Nanobody variants against a tail fibers protein

The surface this nanobody covers on the tail fibers protein is a patch of beta strands, bordered by loops and a short stretch of helix. Much of it is hydrophobic, with methionine, leucine and aromatic side chains lying among a few polar groups.

The target sequence: MAIVKVKFKRLKVNACFTLSMVNGTMALKTSKNTYKILGPYGVTKSSEIAIDEKTLVWADTFQVKRWWKW

The starting nanobody: DVQLVESGGGLVQPGGSLRLSCAASGFIEGIYLMGWFRQAPGKEREFIGSISRNFGFPFYAVSEKGRFTISRDNSKNTLYLQMNSLRPEDTAVYYCAALTSEKGESYSYWGQGTLVTVSS

This is the structural model for those sequences.
Amino acid sequence: MAIVKVKFKRLKVNACFTLSMVNGTMALKTSKNTYKILGPYGVTKSSEIAIDEKTLVWADTFQVKRWWKW
Amino acid sequence: DVQLVESGGGLVQPGGSLRLSCAASGFIEGIYLMGWFRQAPGKEREFIGSISRNFGFPFYAVSEKGRFTISRDNSKNTLYLQMNSLRPEDTAVYYCAALTSEKGESYSYWGQGTLVTVSS
Repeated sequence: MAIVKVKFKRLKVNACFTLSMVNGTMALKTSKNTYKILGPYGVTKSSEIAIDEKTLVWADTFQVKRWWKW
Repeated sequence: DVQLVESGGGLVQPGGSLRLSCAASGFIEGIYLMGWFRQAPGKEREFIGSISRNFGFPFYAVSEKGRFTISRDNSKNTLYLQMNSLRPEDTAVYYCAALTSEKGESYSYWGQGTLVTVSS
């Protein structure tokens, strides 16, 4: 498994990603343009956070949509 | 569909050290977080800390006070808990848990637990 930098839109829903490999903040994609913070206990109860679908994020290649099916 | 097996528990004197292990098998590609929890008799289950499987980011509960270290061996899909300067209040059953892509809201897979007893 490899970590890649991709646009948020390329992630599957429910994918785990980070906005920064330095800060260690983890997040879970909840829709085409929203996410929630993934804390040490799991997803926080806070509201979904909006994100531009073209924003570059870091994720495992397993979390990226396969191009030939989408 | 993840299986977790803890090992390394036992009897140790105050001031001693123990290293716990948790071996993961099954659909490990779906694991986002692995965590250590403990439960002392008559108390609520307590979070110790976790590590992200993919990114290697460790998180520790504030109450941990720096005596415990979480690490992993990427090649063996094994999570470790190094416990130093053990005290009688650390006596508990220690659990390994995994948070997966199937149920990313909470830890949904748990080991059987391993007993740690700290007593003179």

Residues are numbered sequentially along each chain, rather than by an antibody scheme. Each variant is built on the template, meaning the best design so far, and compared with it. The mutations fall in the nanobody's three binding loops, CDR1, CDR2 and CDR3. All structures and binding effects here come from computation rather than measurement.

We begin in CDR2 with N54I, replacing an asparagine that rests against the target's Asp60. The predicted interaction gains strength over the starting design, and this variant becomes the template. Ile54 stays beside Asp60 and also reaches the target's Ile3, probably because a nonpolar side chain is a better partner for that strand residue than an amide.

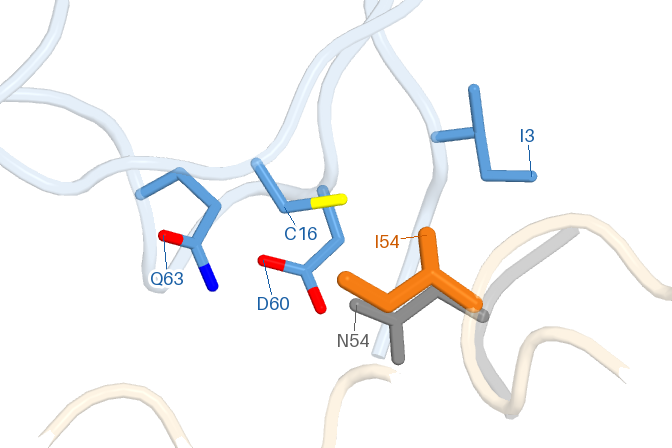
N54I near target Ile3, Cys16, Asp60 and Gln63, with the old side chain in gray, the new one in orange and target residues in blue. These views use one predicted model apiece and draw its polar contacts as dashes; some don't hold up in repeat predictions, and the text doesn't count them.

Y107L changes a CDR3 tyrosine that hydrogen bonds to the backbone of target Pro40 and leans on neighboring Tyr41. The modelled association seems to deteriorate sharply, so Tyr107 stays. The variant cannot be placed on the target with confidence. Leucine has neither a hydroxyl nor an aromatic ring, and holding this target loop may depend on one or both.

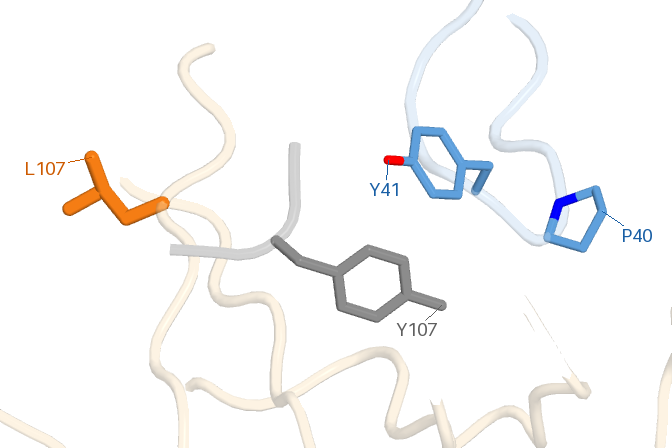
Y107L laid onto the template's pose, beside target Pro40 and Tyr41.

Also in CDR3, G104W replaces a glycine that only grazes target Leu28, Leu38 and Val43. If you make this mutation, predicted binding goes up, giving a new template. Trp104 lies against target Asn14, Leu28 and Val43. The fuller contact apparently outweighs two losses: binder Leu99 leaves target Leu38, and binder Glu105 gives up a backbone hydrogen bond with Val43.

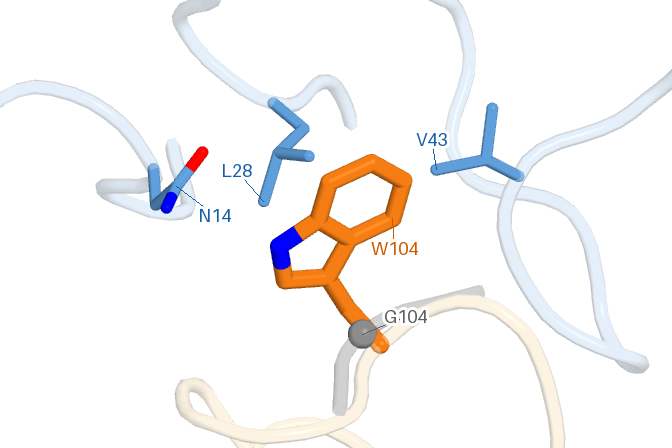
G104W with target Asn14, Leu28 and Val43.

The next variant combines E29D, I54V and W104P. In the template, Glu29 of CDR1 touches target Phe62, Ile54 sits against target Asp60, and Trp104 has the contacts just described. Basically, the combination pushes predicted binding upward, and all three mutations enter the template.

Asp29 keeps the Phe62 contact, though it lies near the like charge of Asp60, and Val54 touches target Ile3 and Asp60. Pro104 meets target Leu28 and Val43 and forms a backbone hydrogen bond with the latter. Binder Ser101 gains a backbone hydrogen bond to target Asn14 and binder Glu105 settles against Val43, while binder Tyr32 loses its packing against target Gln63. Proline may steady CDR3 in a useful shape, but no single mutation can take the credit.

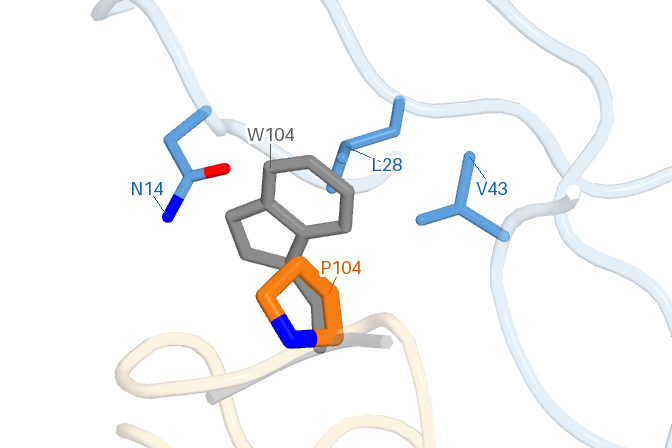
W104P with target Asn14, Leu28 and Val43.

D29E reverses one of those changes, lengthening the acidic side chain that sits by target Phe62 and Asp60. The predicted outcome is an essentially unchanged complex, and the template keeps Asp29. Glu29 still touches Phe62 and avoids the close approach to Asp60, which suggests that the repulsion costs little.

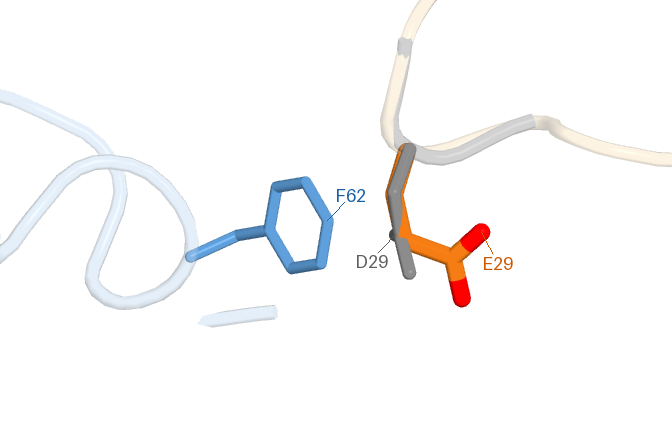
D29E beside target Phe62.

D29F, Y32P and M34L alter CDR1 together. Asp29 touches target Phe62, while Met34 has no lasting target contact. Tyr32 lies against target Cys16, Leu28 and Leu38, and hydrogen bonds to Gln63 and the backbone of Asn14. The computed call is worse, so none is kept.

Phe29 holds on to Phe62 and adds a backbone hydrogen bond to Gln63, and Leu34 remains uninvolved. Pro32 retains only Cys16 and Leu38. Binder Ser101 also loses its hydrogen bond to Asn14. The missing bonds are a plausible cause, though the three mutations cannot be separated.

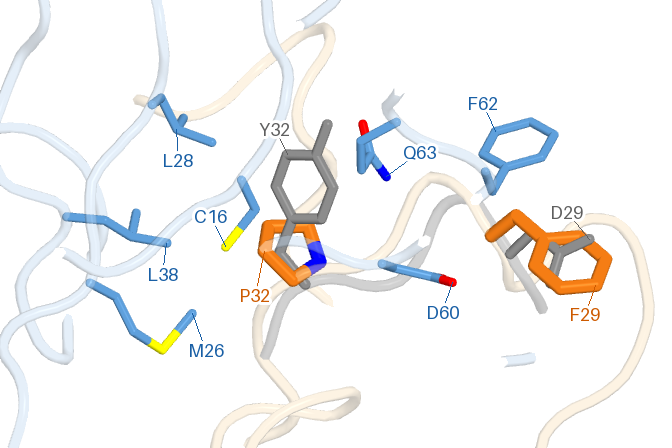
Y32P and D29F among target residues including Cys16, Leu38, Phe62 and Gln63.

P104V swaps out the CDR3 proline that meets target Leu28 and Val43. The predicted interaction keeps roughly the strength of the template, which retains Pro104. Valine makes the same contacts, backbone hydrogen bond included, although binder Glu105 slips off Val43. A compact nonpolar residue appears to be enough, with or without proline's ring.

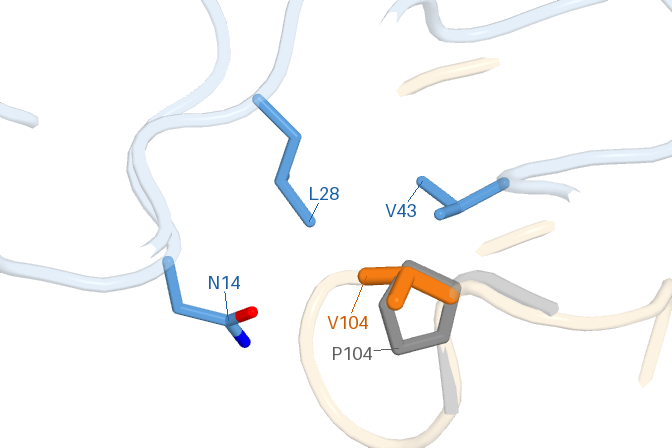
P104V with target Asn14, Leu28 and Val43.

Y32W enlarges the CDR1 ring that hydrogen bonds to target Asn14 and Gln63. With this mutation the modelled association seems to deteriorate, and Tyr32 stays. Trp32 spreads over target Asn14, Ala15, Cys16, Leu28 and Leu38 but makes neither bond. Binder Ser101 loses its own bond to Asn14, and binder Phe27 leaves target Phe62. Extra surface seems a poor substitute for well-placed polar contacts.

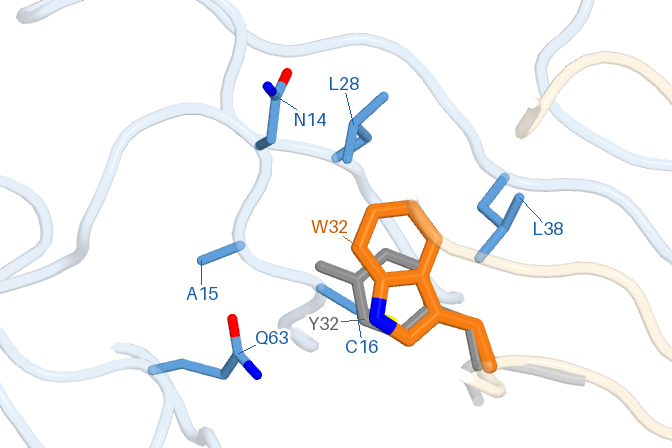
Y32W with target Asn14, Ala15, Cys16, Leu28, Leu38 and Gln63.

D29I puts a branched hydrophobic residue in place of the aspartate near target Asp60 and Phe62. If you make it, predicted binding goes far down, and the template stands. No reliable bound arrangement emerges, so there are no contacts to explain the drop. Branching close to the backbone might disturb CDR1, but that is a guess.

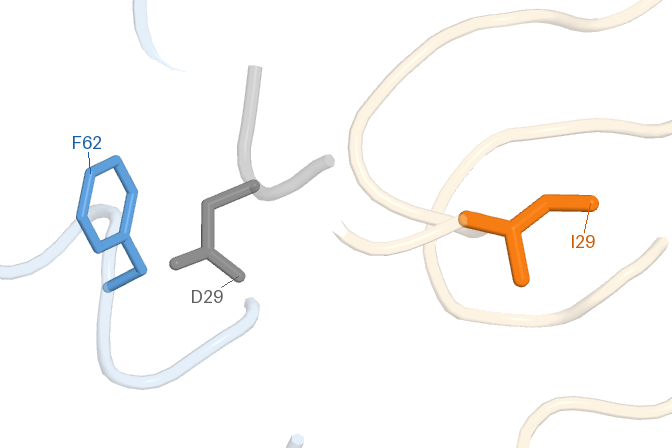
D29I laid onto the template's pose, beside target Phe62.

Another variant joins S52N and F59L in CDR2 with S106R in CDR3. Ser52 touches target Met26, Phe59 rests on target Pro40, and Ser106 just brushes target Tyr41. Together they push predicted binding steeply downward and are left behind. Each new residue keeps its predecessor's partner, so the local contacts do not explain the result. Farther away, binder Phe27 loses target Phe62 and binder Tyr32 loses target Leu38, which may reflect a shifted fit.

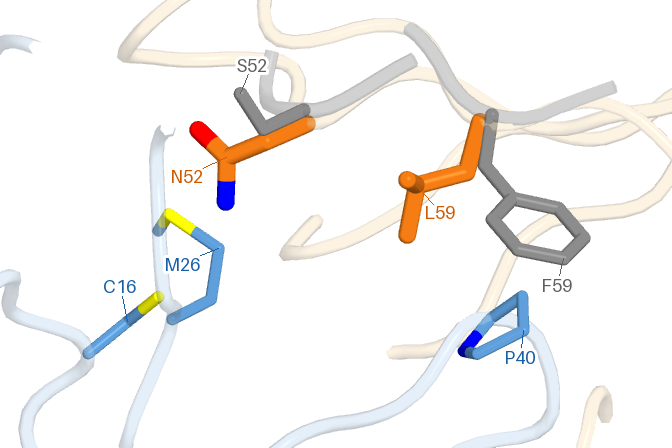
S52N and F59L with target Cys16, Met26 and Pro40.

S101P replaces the CDR3 serine that makes a backbone hydrogen bond to target Asn14. The predicted outcome is a less stable complex, so Ser101 remains. Pro101 hardly reaches Asn14, and binder Phe27 parts from target Phe62, though binder Tyr107 gains packing against target Pro40. Proline cannot donate a hydrogen bond and restricts the backbone, and either could account for the loss.

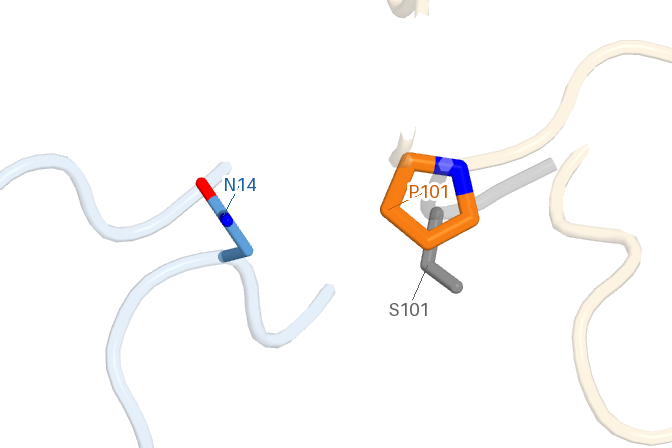
S101P beside target Asn14.

F57H, S101N and P104H come as a set. Phe57 in CDR2 covers target Thr18, Met21, Gly24 and Met26, Ser101 bonds to target Asn14, and Pro104 meets target Leu28 and Val43. The computed call is far worse, and the template is unchanged.

His57 trades its broad contact for a hydrogen bond to the Met21 backbone, and Asn101 only skims Asn14 and target Phe62. His104 preserves the proline's contacts and adds Asn14. That points toward binder positions 57 and 101, without isolating either.

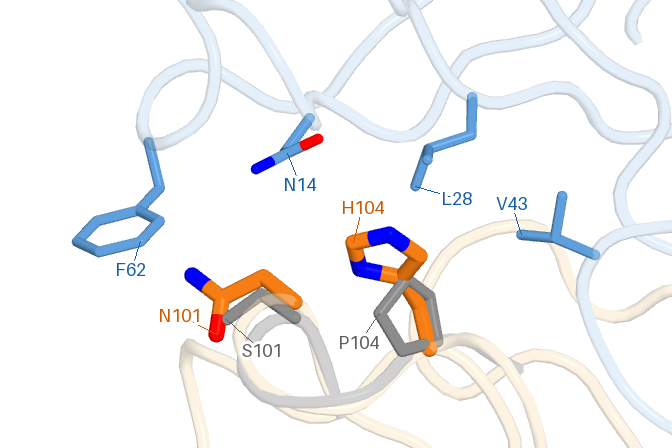
P104H and S101N with target Asn14, Leu28, Val43 and Phe62.

Y32H tries a smaller polar ring where tyrosine links target Asn14 and Gln63 and covers Cys16, Leu28 and Leu38. The predicted interaction keeps about the same strength, and Tyr32 stays in the template. His32 drops Gln63 and the leucines, but touches target Ala15 and Cys16 and preserves the hydrogen bond to the Asn14 backbone. Binder Asp29 picks up a backbone bond to Gln63. Since tryptophan and proline both lack the Asn14 bond, it may be what matters most here.

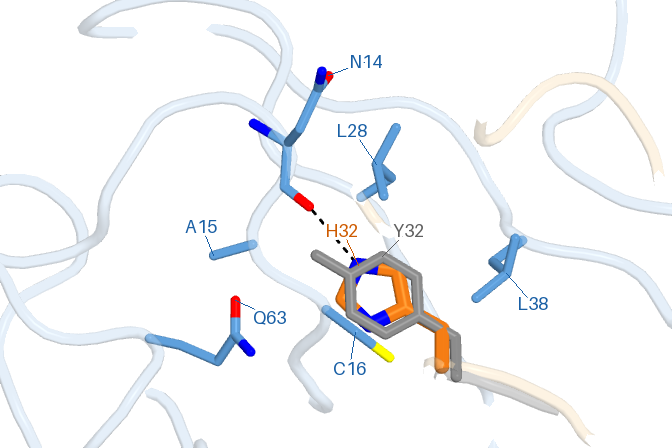
Y32H with target Asn14, Ala15, Cys16, Leu28, Leu38 and Gln63.

S52F puts a large ring in place of the small CDR2 serine next to target Met26. The modelled association seems to weaken, so Ser52 is kept. Phe52 reaches both Met26 and target Leu38, but binder Leu33 loses Met26 and binder Phe55 loses target Phe17. The ring probably crowds neighbors that already fit well.

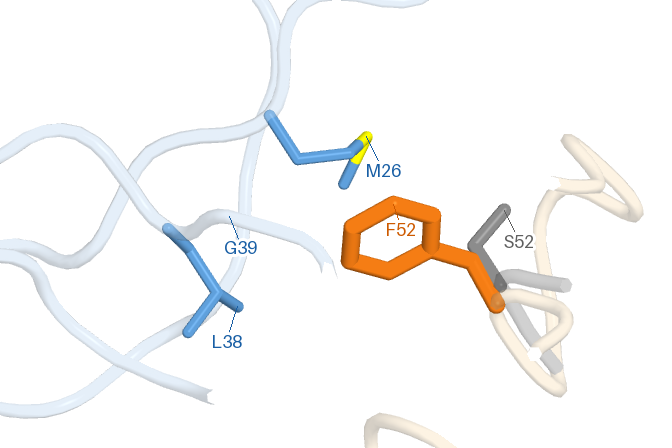
S52F with target Met26, Leu38 and Gly39.

F57T shrinks the CDR2 residue that spans target Thr18, Met21, Gly24 and Met26. If you make this change alone, predicted binding goes down a long way, and Phe57 stays. Thr57 makes no persistent contact with the target. It is probably too short and too polar to cover the methionines as a flat, nonpolar ring does.

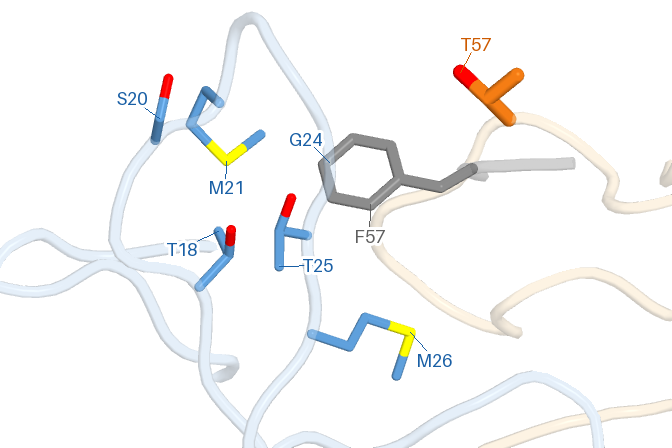
F57T among target residues including Thr18, Met21, Gly24 and Met26.

F27H, D29F and Y32N return to CDR1, where Phe27 and Asp29 touch target Phe62 and Tyr32 bonds to target Asn14 and Gln63. Basically, the trio pushes predicted binding far downward, and none is carried forward. His27 loses steady contact, Phe29 stays on Phe62, and Asn32 touches only target Cys16 and Leu38, making neither hydrogen bond. Binder Ser101 loses its Asn14 bond too. These losses likely add up, but their shares are unknown.

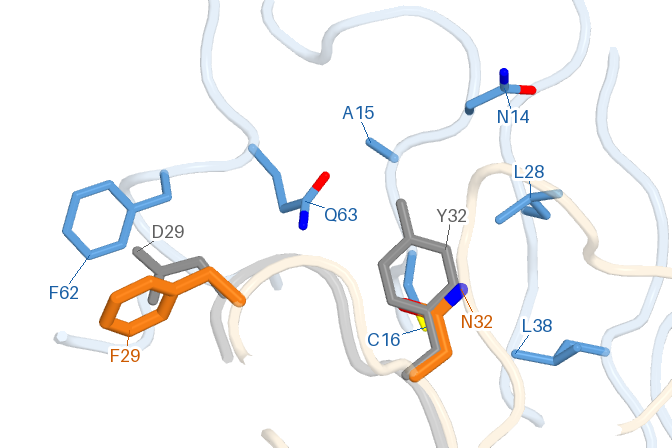
Y32N and D29F among target residues including Asn14, Cys16, Leu38, Phe62 and Gln63.

S50I enlarges a CDR2 serine that lies just within reach of target Pro40. The predicted outcome is a destabilized complex, and Ser50 stays. Ile50 and binder Tyr107 now both press against Pro40, but binder Leu33 no longer does. As at position 52, added bulk seems to displace an existing contact.

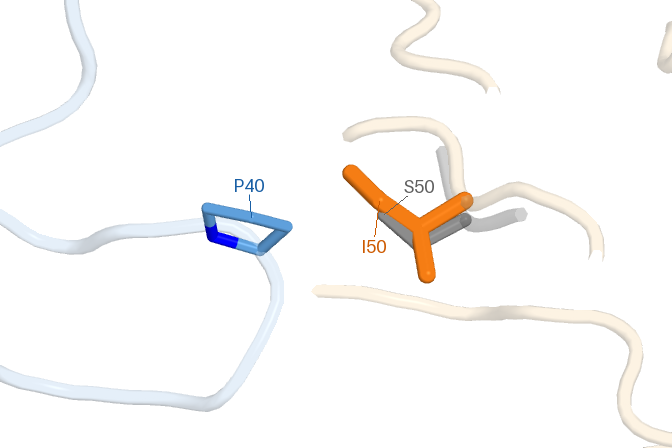
S50I beside target Pro40.

The best design overall is the template established by the fourth variant. It differs from the start by E29D, N54V and G104P and is predicted to bind far better, with moderate confidence in the modelled interface.

Its sequence: DVQLVESGGGLVQPGGSLRLSCAASGFIDGIYLMGWFRQAPGKEREFIGSISRVFGFPFYAVSEKGRFTISRDNSKNTLYLQMNSLRPEDTAVYYCAALTSEKPESYSYWGQGTLVTVSS

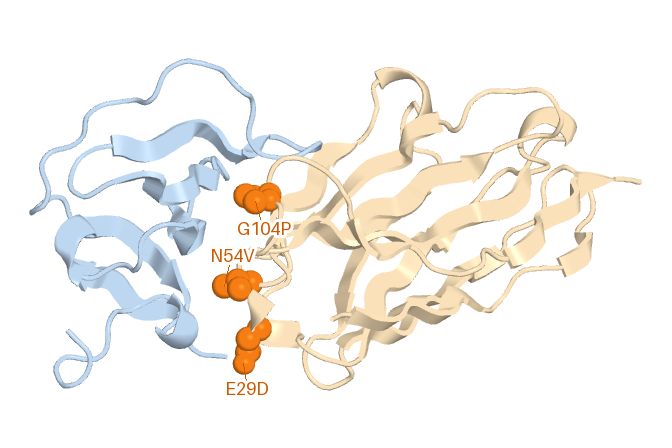
The whole final complex, with the target in pale blue, the binder in pale orange and the side chains that differ from the start as orange spheres.

Against this target, the predictions favor hydrophobic coverage secured by a few hydrogen bonds involving the backbone. The clearest cases are binder Phe57, whose ring covers target Met21 and Met26, and binder Tyr107, which holds the target loop at Pro40 and Tyr41. Binder Leu33, Phe47 and Phe55 also supply nonpolar contact, though no variant changes them. Near target Asn14, the favored residues preserve hydrogen bonding: tyrosine or histidine at binder position 32, and serine at 101.

Compact nonpolar side chains suit the binder at position 54, with valine or isoleucine, and at 104, with proline or valine. Either acidic residue serves at 29. The predictions argue against isoleucine at 29, bulky replacements for Ser50 and Ser52, tryptophan at 32, proline at 101, and giving up the aromatic rings at 57 and 107.